# Mutating a nanobody against an FeS cluster biogenesis protein

The target is an FeS cluster biogenesis domain-containing protein from the TACK group.

Target sequence: MSNTQTTKLVTITPKAAEKVKAFMAEETEKPEFLRVYVQGGGCSGLSYGMGFEKASEEDDLVIEENGVKMVIDSYSVDYLKGANIDYIESLMGAGFKINNPNVTKSCSCGSSFSTS

Starting nanobody, numbered sequentially along the chain: QVQLAESGGGLVQAGGSLRLSCAASGRISSFPTMGWFRQAPGKERDFVAGIIIRAGNTYYADSVKGRFTITRDNYKNTLYLQMDSLKPEDTAVYYCKGFEVYDGPFGVRTVWGQGTLVTVSS

Folding the sequences together gives this model.
């Protein structure tokens, strides 16, 4: 498989994709897209977020992996490049985690929200 | 649902300036990012400028960099676009856009304003 810019921007693990699809199936609005975004917050002033959206916009970048359609604002690509969405289950709790090697020095970089 | 309403458009001669406003009906802090887009007649809607609301980081399309400035005022819940050195090719309907986080960890929706027309005469 050739390496393309779109397929490298954001990735999602099989475990996280399974959880995303399960949560989407529970929503009455039947969302089809996972919005991945940058927001203010965290130690370095930025953090990641994600949420479910019913439709994409024409100017979004759409990346499909492991059965999940991720949508990203085209203008925030530089902040999101390299982000990986995973789902962590441990004795400390369970939740999504967004990791990005471009921001490994920030204590809140790659942060995710729990399922509740 | 927060609603967005643009104002400040009008007719201006090339080389002139305009300031667009986008008034939100609620707190813009519920939007991780907001931005301005434009659509010229017969063309697709294009990105103009964006801002990460809480952090203040800004982004610009190459065609407007150095001429346009996006800002926000969290107290007035208003997004601004200062447009300087206007050119006829800047003629378009300008739209304010954001996506609102509204339902705990999962709800996101895109919100658009109705648009404001900017006409730049040569």
């Amino acid at each position: 498989m050739s390496n393309t810019q779109t397929t490298k921007l954001v990735t999602i693990t099989p475990k996280a994709a399974e959880k995303v699809k399960a949560f989407m199936a529970e929503e009455t609005e039947k969302p089809e897209f996972l919005r991945v975004y940058v927001q203010g917050g965290g130690c370095s002033g930025l953090s990641y977020g994600m949420g479910f959206e019913k439709a994409s916009e024409e100017d979004d970048l759409v990346i499909e992996e492991n059965g999940v359609k991720m949508v990203i604002d085209s203008y925030s690509v530089d902040y999101l490049k390299g982000a990986n969405i995973d789902y962590i289950e441990s004795l400390m709790g369970a939740g999504f985690k967004i990791n990005n090697p471009n921001v490994t020095k920030s204590c809140s970089c790659g942060s995710s929200f729990s399922t509740s | 649902q927060v609603q967005l309403a643009e104002s400040g458009g009008g007719l201006v001669q090339a080389g002139g300036s305009l300031r667009l406003s986008c008034a939100a009906s609620g707190r813009i802090s519920s939007f991780p990012t907001m931005g301005w887009f434009r659509q010229a007649p017969g063309k697709e809607r294009d990105f103009v400028a964006g801002i990460i609301i809480r952090a203040g980081n800004t982004y610009y399309a190459d065609s407007v960099k150095g001429r346009f400035t996006i800002t926000r005022d969290n107290y007035k819940n208003t997004l601004y676009l200062q447009m300087d050195s206007l050119k006829p090719e800047d003629t378009a309907v300008y739209y304010c856009k954001g996506f609102e986080v509204y339902d705990g960890p999962f709800g996101v929706r895109t919100v658009w304003g109705q648009g404001t027309l900017v006409t730049v005469s040569s």

Every structure and binding effect described here is computed rather than measured.

1. What does V101P, in the nanobody's CDR3, do to the starting design? Predicted binding is much weaker. Val101 only grazes the target's Tyr37, yet the proline mutant cannot be placed on the target with confidence. So small a contact does not explain so large a loss.

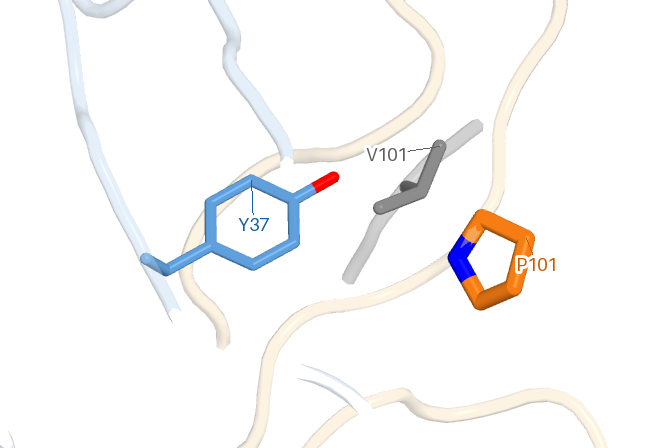
V101P beside target Tyr37, with the old side chain in gray, the new one in orange and the target residue in blue. Each close-up shows one of several predicted models, with close polar atoms joined by dashes; the description keeps to bonds found in a majority of the models.

2. How does the starting design respond to R54D in CDR2? Predicted affinity is higher. Arg54 rests against the target's Gly40, whereas Asp54 hardly reaches it. No new contact accounts for the gain, though a shorter side chain may suit this spot. This mutant becomes the best design so far.

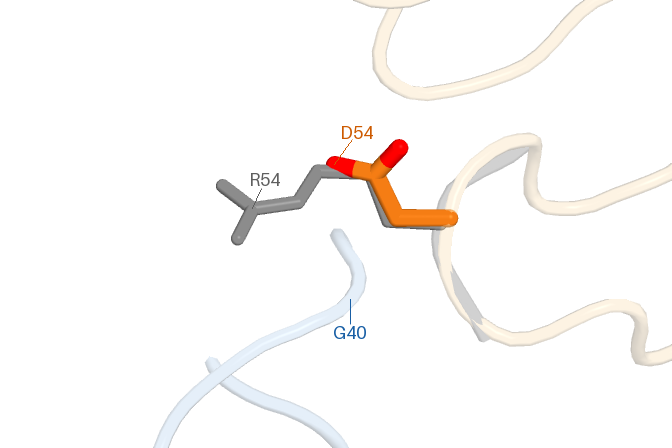
R54D beside target Gly40.

3. With Asp54 in place, what comes of F99H in CDR3? The mutation is predicted to be advantageous and is carried forward. Phe99 lies against the target's Arg35, Tyr37 and Asp73. His99 gives up Tyr37, keeps the other two and adds a hydrogen bond to Asp73. A compact polar ring probably suits these charged neighbors better than a phenyl ring does.

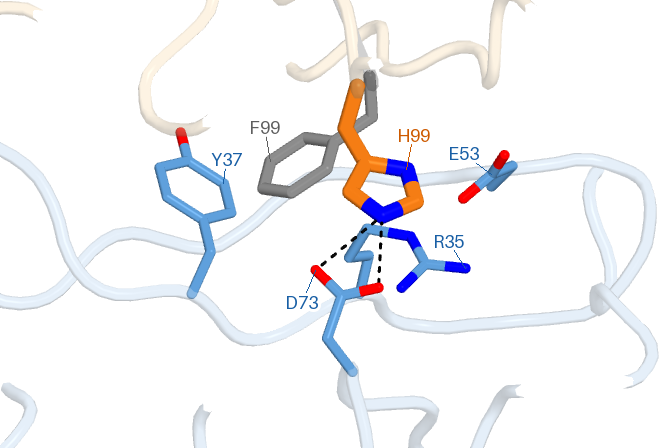
F99H among target Arg35, Tyr37, Glu53 and Asp73.

4. What if the same position takes tyrosine, in H99Y? Predicted binding is weaker, so histidine stays. Tyr99 still contacts the target's Arg35 and Asp73, but its hydrogen bond goes to Asp60 instead of Asp73. The binder's Lys97 also loses its salt bridge to Asp73, which suggests that the longer side chain disturbs this charged network.

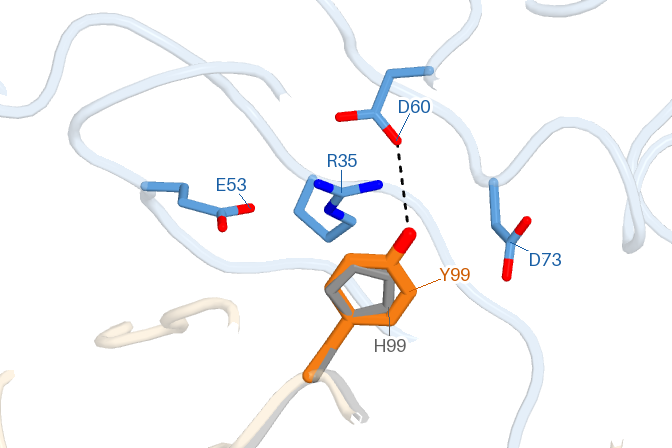
H99Y among target Arg35, Glu53, Asp60 and Asp73.

5. How do V101D and F106N, both in CDR3, fare together? Predicted affinity is far lower than for the best design so far. Asp101, like valine, just brushes the target's Tyr37. Asn106 keeps the backbone hydrogen bond and contact with the target's Phe52, but exchanges Phe23 and Thr115 for Phe113. A polar amide may be a poor match for this aromatic patch, although either mutation could be responsible.

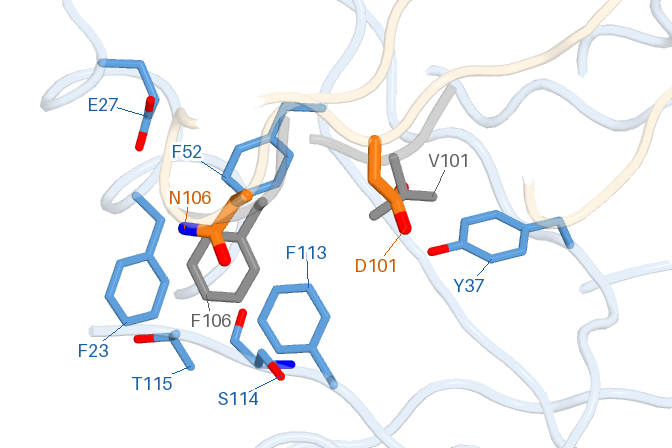
V101D and F106N with target residues including Phe23, Tyr37, Phe52 and Phe113.

6. What does V101P do now that the binder carries Asp54 and His99? It is predicted to be tolerated, with no clear gain, and is not kept. Pro101 loses valine's faint contact with the target's Tyr37, while the binder's Val108 gains packing against the target's Phe52. The contrast with the first mutant suggests that proline's effect depends on the surrounding sequence, though the contacts do not show why.

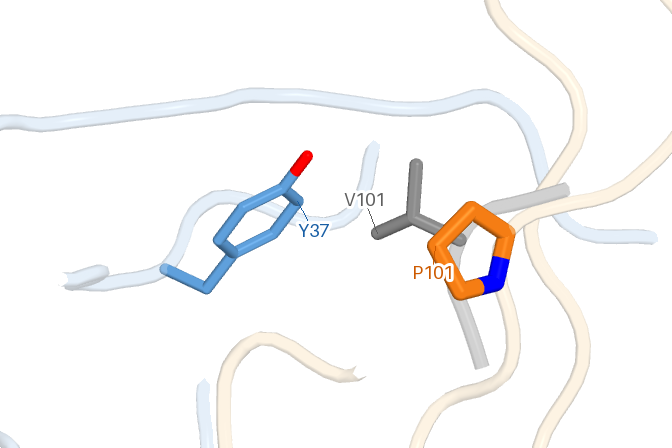
V101P beside target Tyr37.

7. Back in CDR2, what is the effect of D54H? Predicted binding is weaker, and Asp54 remains. His54 sits against the target's Gly40, which aspartate only skims. Arginine made that contact too and also trailed aspartate, so bulk seems unwelcome here.

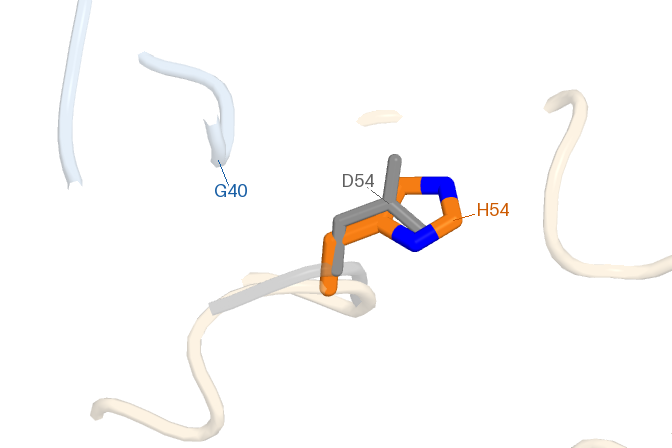
D54H beside target Gly40.

8. What happens when CDR3 takes two tryptophans, V101W and F106W? The pair is predicted to be damaging. Trp101 turns a marginal contact with the target's Tyr37 into packing and a hydrogen bond, and also reaches Gln39. Trp106 retains the target's Phe23 and Phe52, loses Thr115 and adds Met50 and Phe96. These richer contacts do not explain the decline. The large rings may be costly to accommodate, but neither can be singled out.

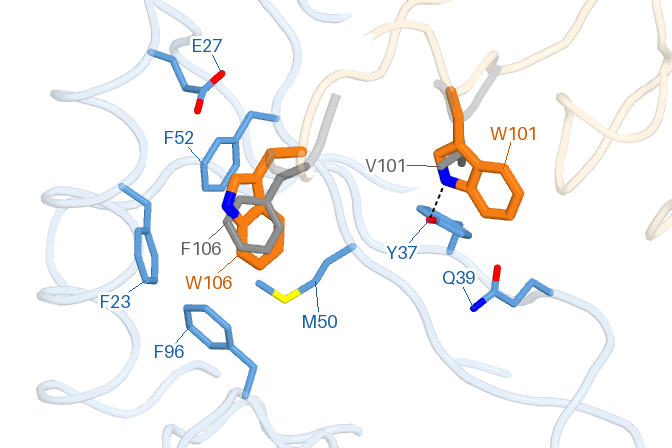
V101W and F106W with target residues including Phe23, Tyr37, Gln39, Met50, Phe52 and Phe96.

9. How does D103G, also in CDR3, compare with the best design so far? Predicted affinity is essentially unchanged, and Asp103 is retained. Neither aspartate nor glycine makes a lasting contact with the target, so this side chain probably contributes little to the interface.

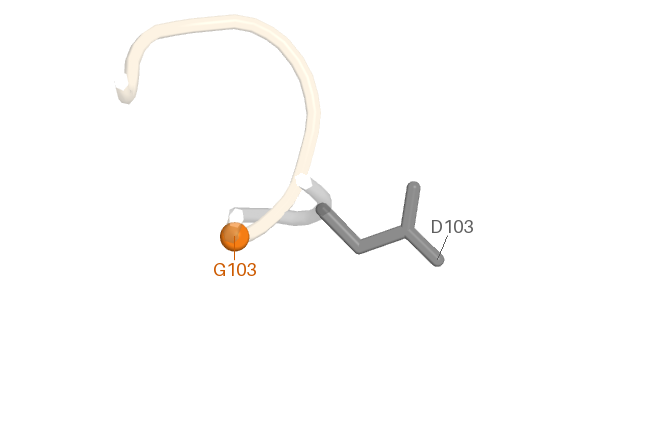
D103G, with no target residue near enough to be drawn.

10. What follows from R109H, further along the loop? The mutant has lower predicted affinity. Arginine and histidine both make only glancing contact with the target's Glu53, leaving the cause unclear. Arginine's positive charge may offer a longer-range attraction to this acidic region that a mostly neutral histidine cannot.

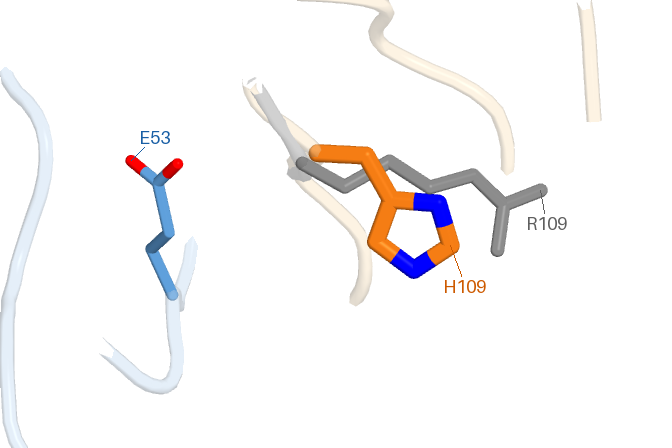
R109H beside target Glu53.

11. Next door, what does V108W do? It is predicted to be severely damaging. Val108 fits against the target's Gly51 and forms a backbone hydrogen bond with Phe52, whereas the mutant yields no reliable bound arrangement. With the two backbones so close, there is probably too little room for an indole ring.

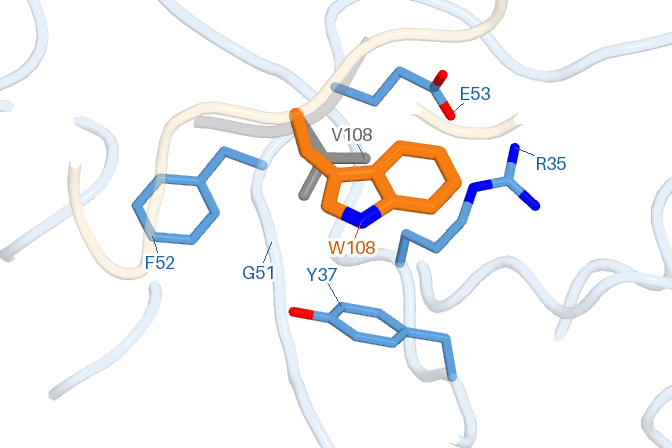
V108W among target Arg35, Tyr37, Gly51, Phe52 and Glu53.

12. How does T110N, which swaps one polar CDR3 residue for another, turn out? Predicted binding is far weaker. Thr110 hydrogen-bonds to the target's Glu53 through both backbone and side chain, and leans on Glu57. Asn110 loses both bonds and makes one to Glu57 instead. The binder's Phe37 and Lys97 also lose their respective packing and salt bridge with the target's Asp59, so threonine appears to hold a wider area in register.

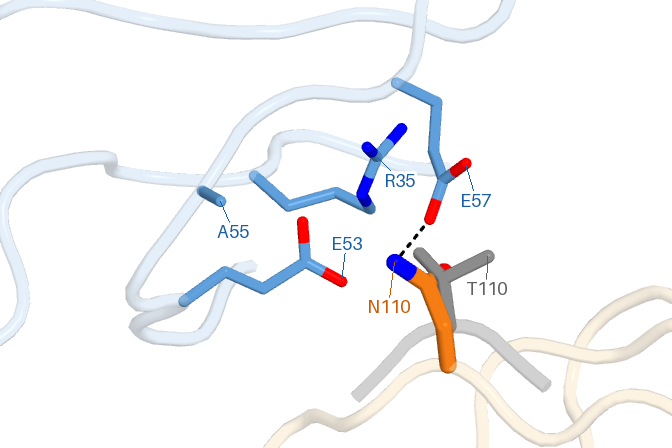
T110N among target Arg35, Glu53, Ala55 and Glu57.

13. What is the result of combining H99R with F106L? Predicted affinity is much lower, and neither mutation is kept. Arg99 replaces histidine's hydrogen bond with salt bridges to the target's Glu53, Asp60 and Asp73, but brings its positive charge close to Arg35. Leu106 keeps only the backbone bond to the target's Phe52. Repulsion, crowding or lost packing could each contribute, and this mutant cannot separate them.

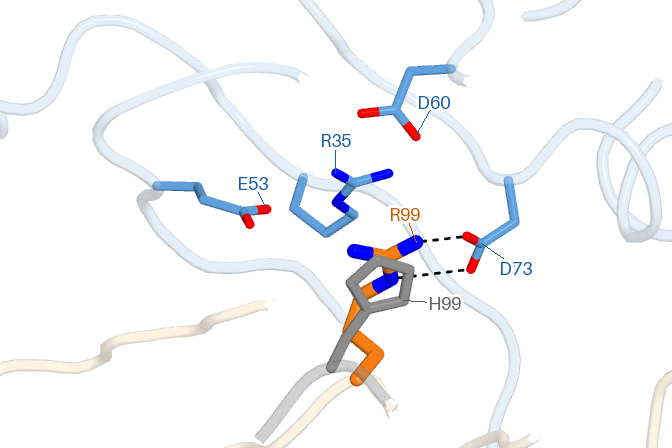
H99R among target Arg35, Glu53, Asp60 and Asp73.

14. What does V108T, a change in polarity with little change in size, bring? Predicted binding is weaker. Thr108 preserves valine's contacts with the target's Gly51 and Phe52, and adds hydrogen bonds to the Phe52 backbone and to Glu53. Burying a hydroxyl means stripping it of water, and the new bonds may not repay that cost.

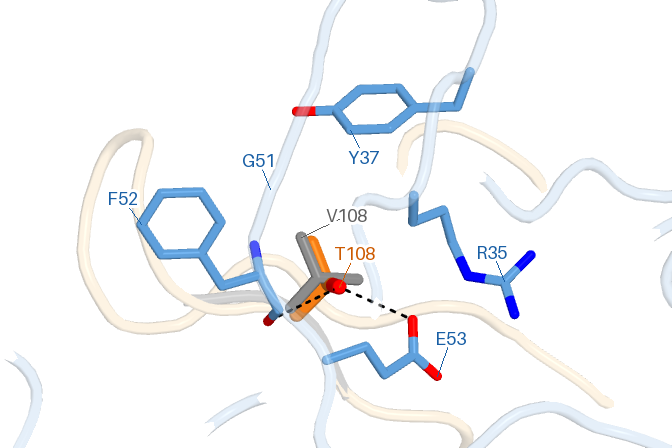
V108T among target Arg35, Tyr37, Gly51, Phe52 and Glu53.

15. How does F106L behave alone? It is predicted to be tolerated, though without a gain Phe106 stays. Leu106 loses the target's Phe23 and Thr115 but holds both the packing and the backbone bond with Phe52, which may be enough for a hydrophobic residue here. This points to Arg99, alone or in combination with leucine, as the problem in the thirteenth mutant.

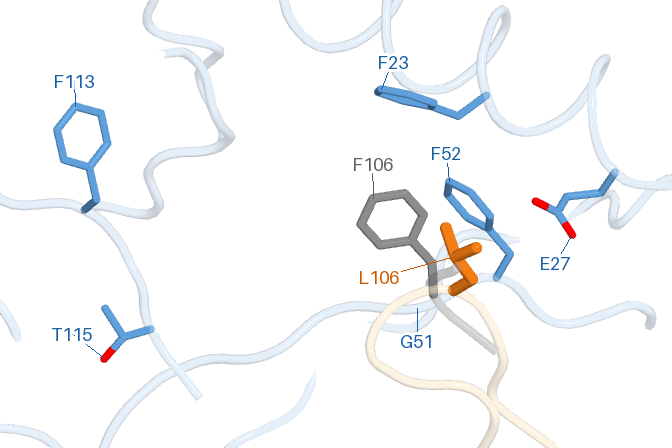
F106L with target residues including Phe23, Phe52, Phe113 and Thr115.

16. What do Y59F in CDR2 and V108I in CDR3 do together? Predicted binding is stronger, making this the best design so far. Phe59 lies against the target's Tyr75 and Tyr79 just as tyrosine does. Ile108 lacks valine's backbone bond to the target's Phe52, but extends its packing from Gly51 to Arg35, Tyr37, Phe52 and Glu53. One extra carbon plausibly fills the site better, although the gain cannot be assigned to either mutation alone.

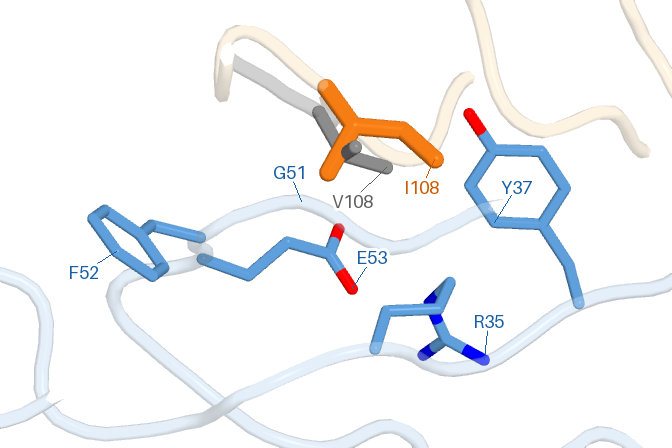
V108I among target Arg35, Tyr37, Gly51, Phe52 and Glu53.

17. On this background, what does D54N change? Predicted affinity is about the same, so Asp54 is kept. Asn54 settles more closely against the target's Gly40, while the binder's Ile108 loses contact with the target's Phe52. Since a neutral residue of similar size does as well as aspartate, size probably matters more here than negative charge.

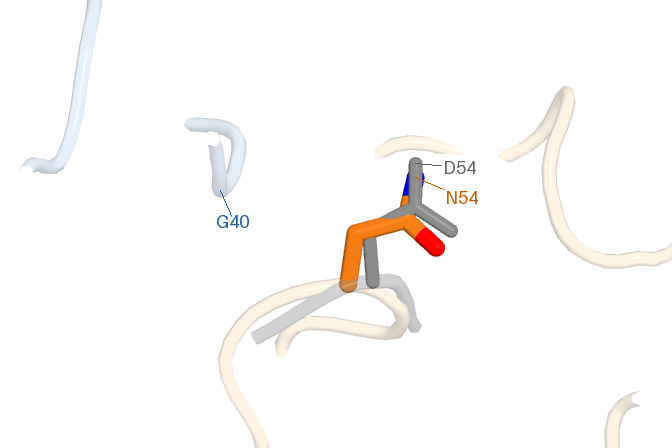
D54N beside target Gly40.

The best design overall carries R54D, Y59F, F99H and V108I. Its predicted binding is much stronger than that of the starting nanobody, and its interface is modelled with confidence.

Final sequence: QVQLAESGGGLVQAGGSLRLSCAASGRISSFPTMGWFRQAPGKERDFVAGIIIDAGNTFYADSVKGRFTITRDNYKNTLYLQMDSLKPEDTAVYYCKGHEVYDGPFGIRTVWGQGTLVTVSS

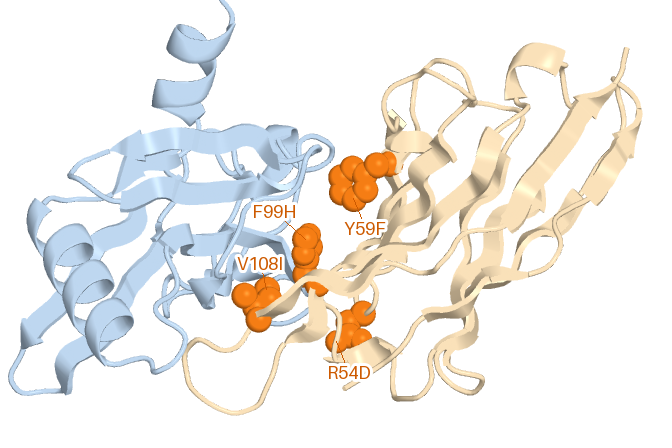
The whole final complex, with the target in pale blue, the binder in pale orange and the side chains that differ from the start as orange spheres.

Against this target, the predictions favor a CDR3 that pairs hydrophobic packing with well-placed polar groups. Binder position 106 suits phenylalanine or leucine beside the target's Phe52, and position 108 a medium aliphatic residue such as isoleucine. The binder's His99 and Lys97 engage the target's Asp73, with Lys97 also reaching Asp59, while its Thr110 and Trp112 hydrogen-bond to the target's Glu53 and Glu57, respectively. Arginine is preferred to histidine at binder position 109, and a short aspartate or asparagine suits position 54. The binder's aromatic Phe37, Phe47 and Phe59 gather around the target's Tyr75, and its Thr33 and Asn57 hydrogen-bond to Tyr75 and Tyr79, though of these five only position 59 is varied.

The predictions disfavor tryptophan or threonine at binder position 108, asparagine at 110, and bulkier residues at 54 and 99, while proline at 101 is risky. Extra contacts alone are a poor guide, since several mutants gain hydrogen bonds or salt bridges and still have lower predicted affinity.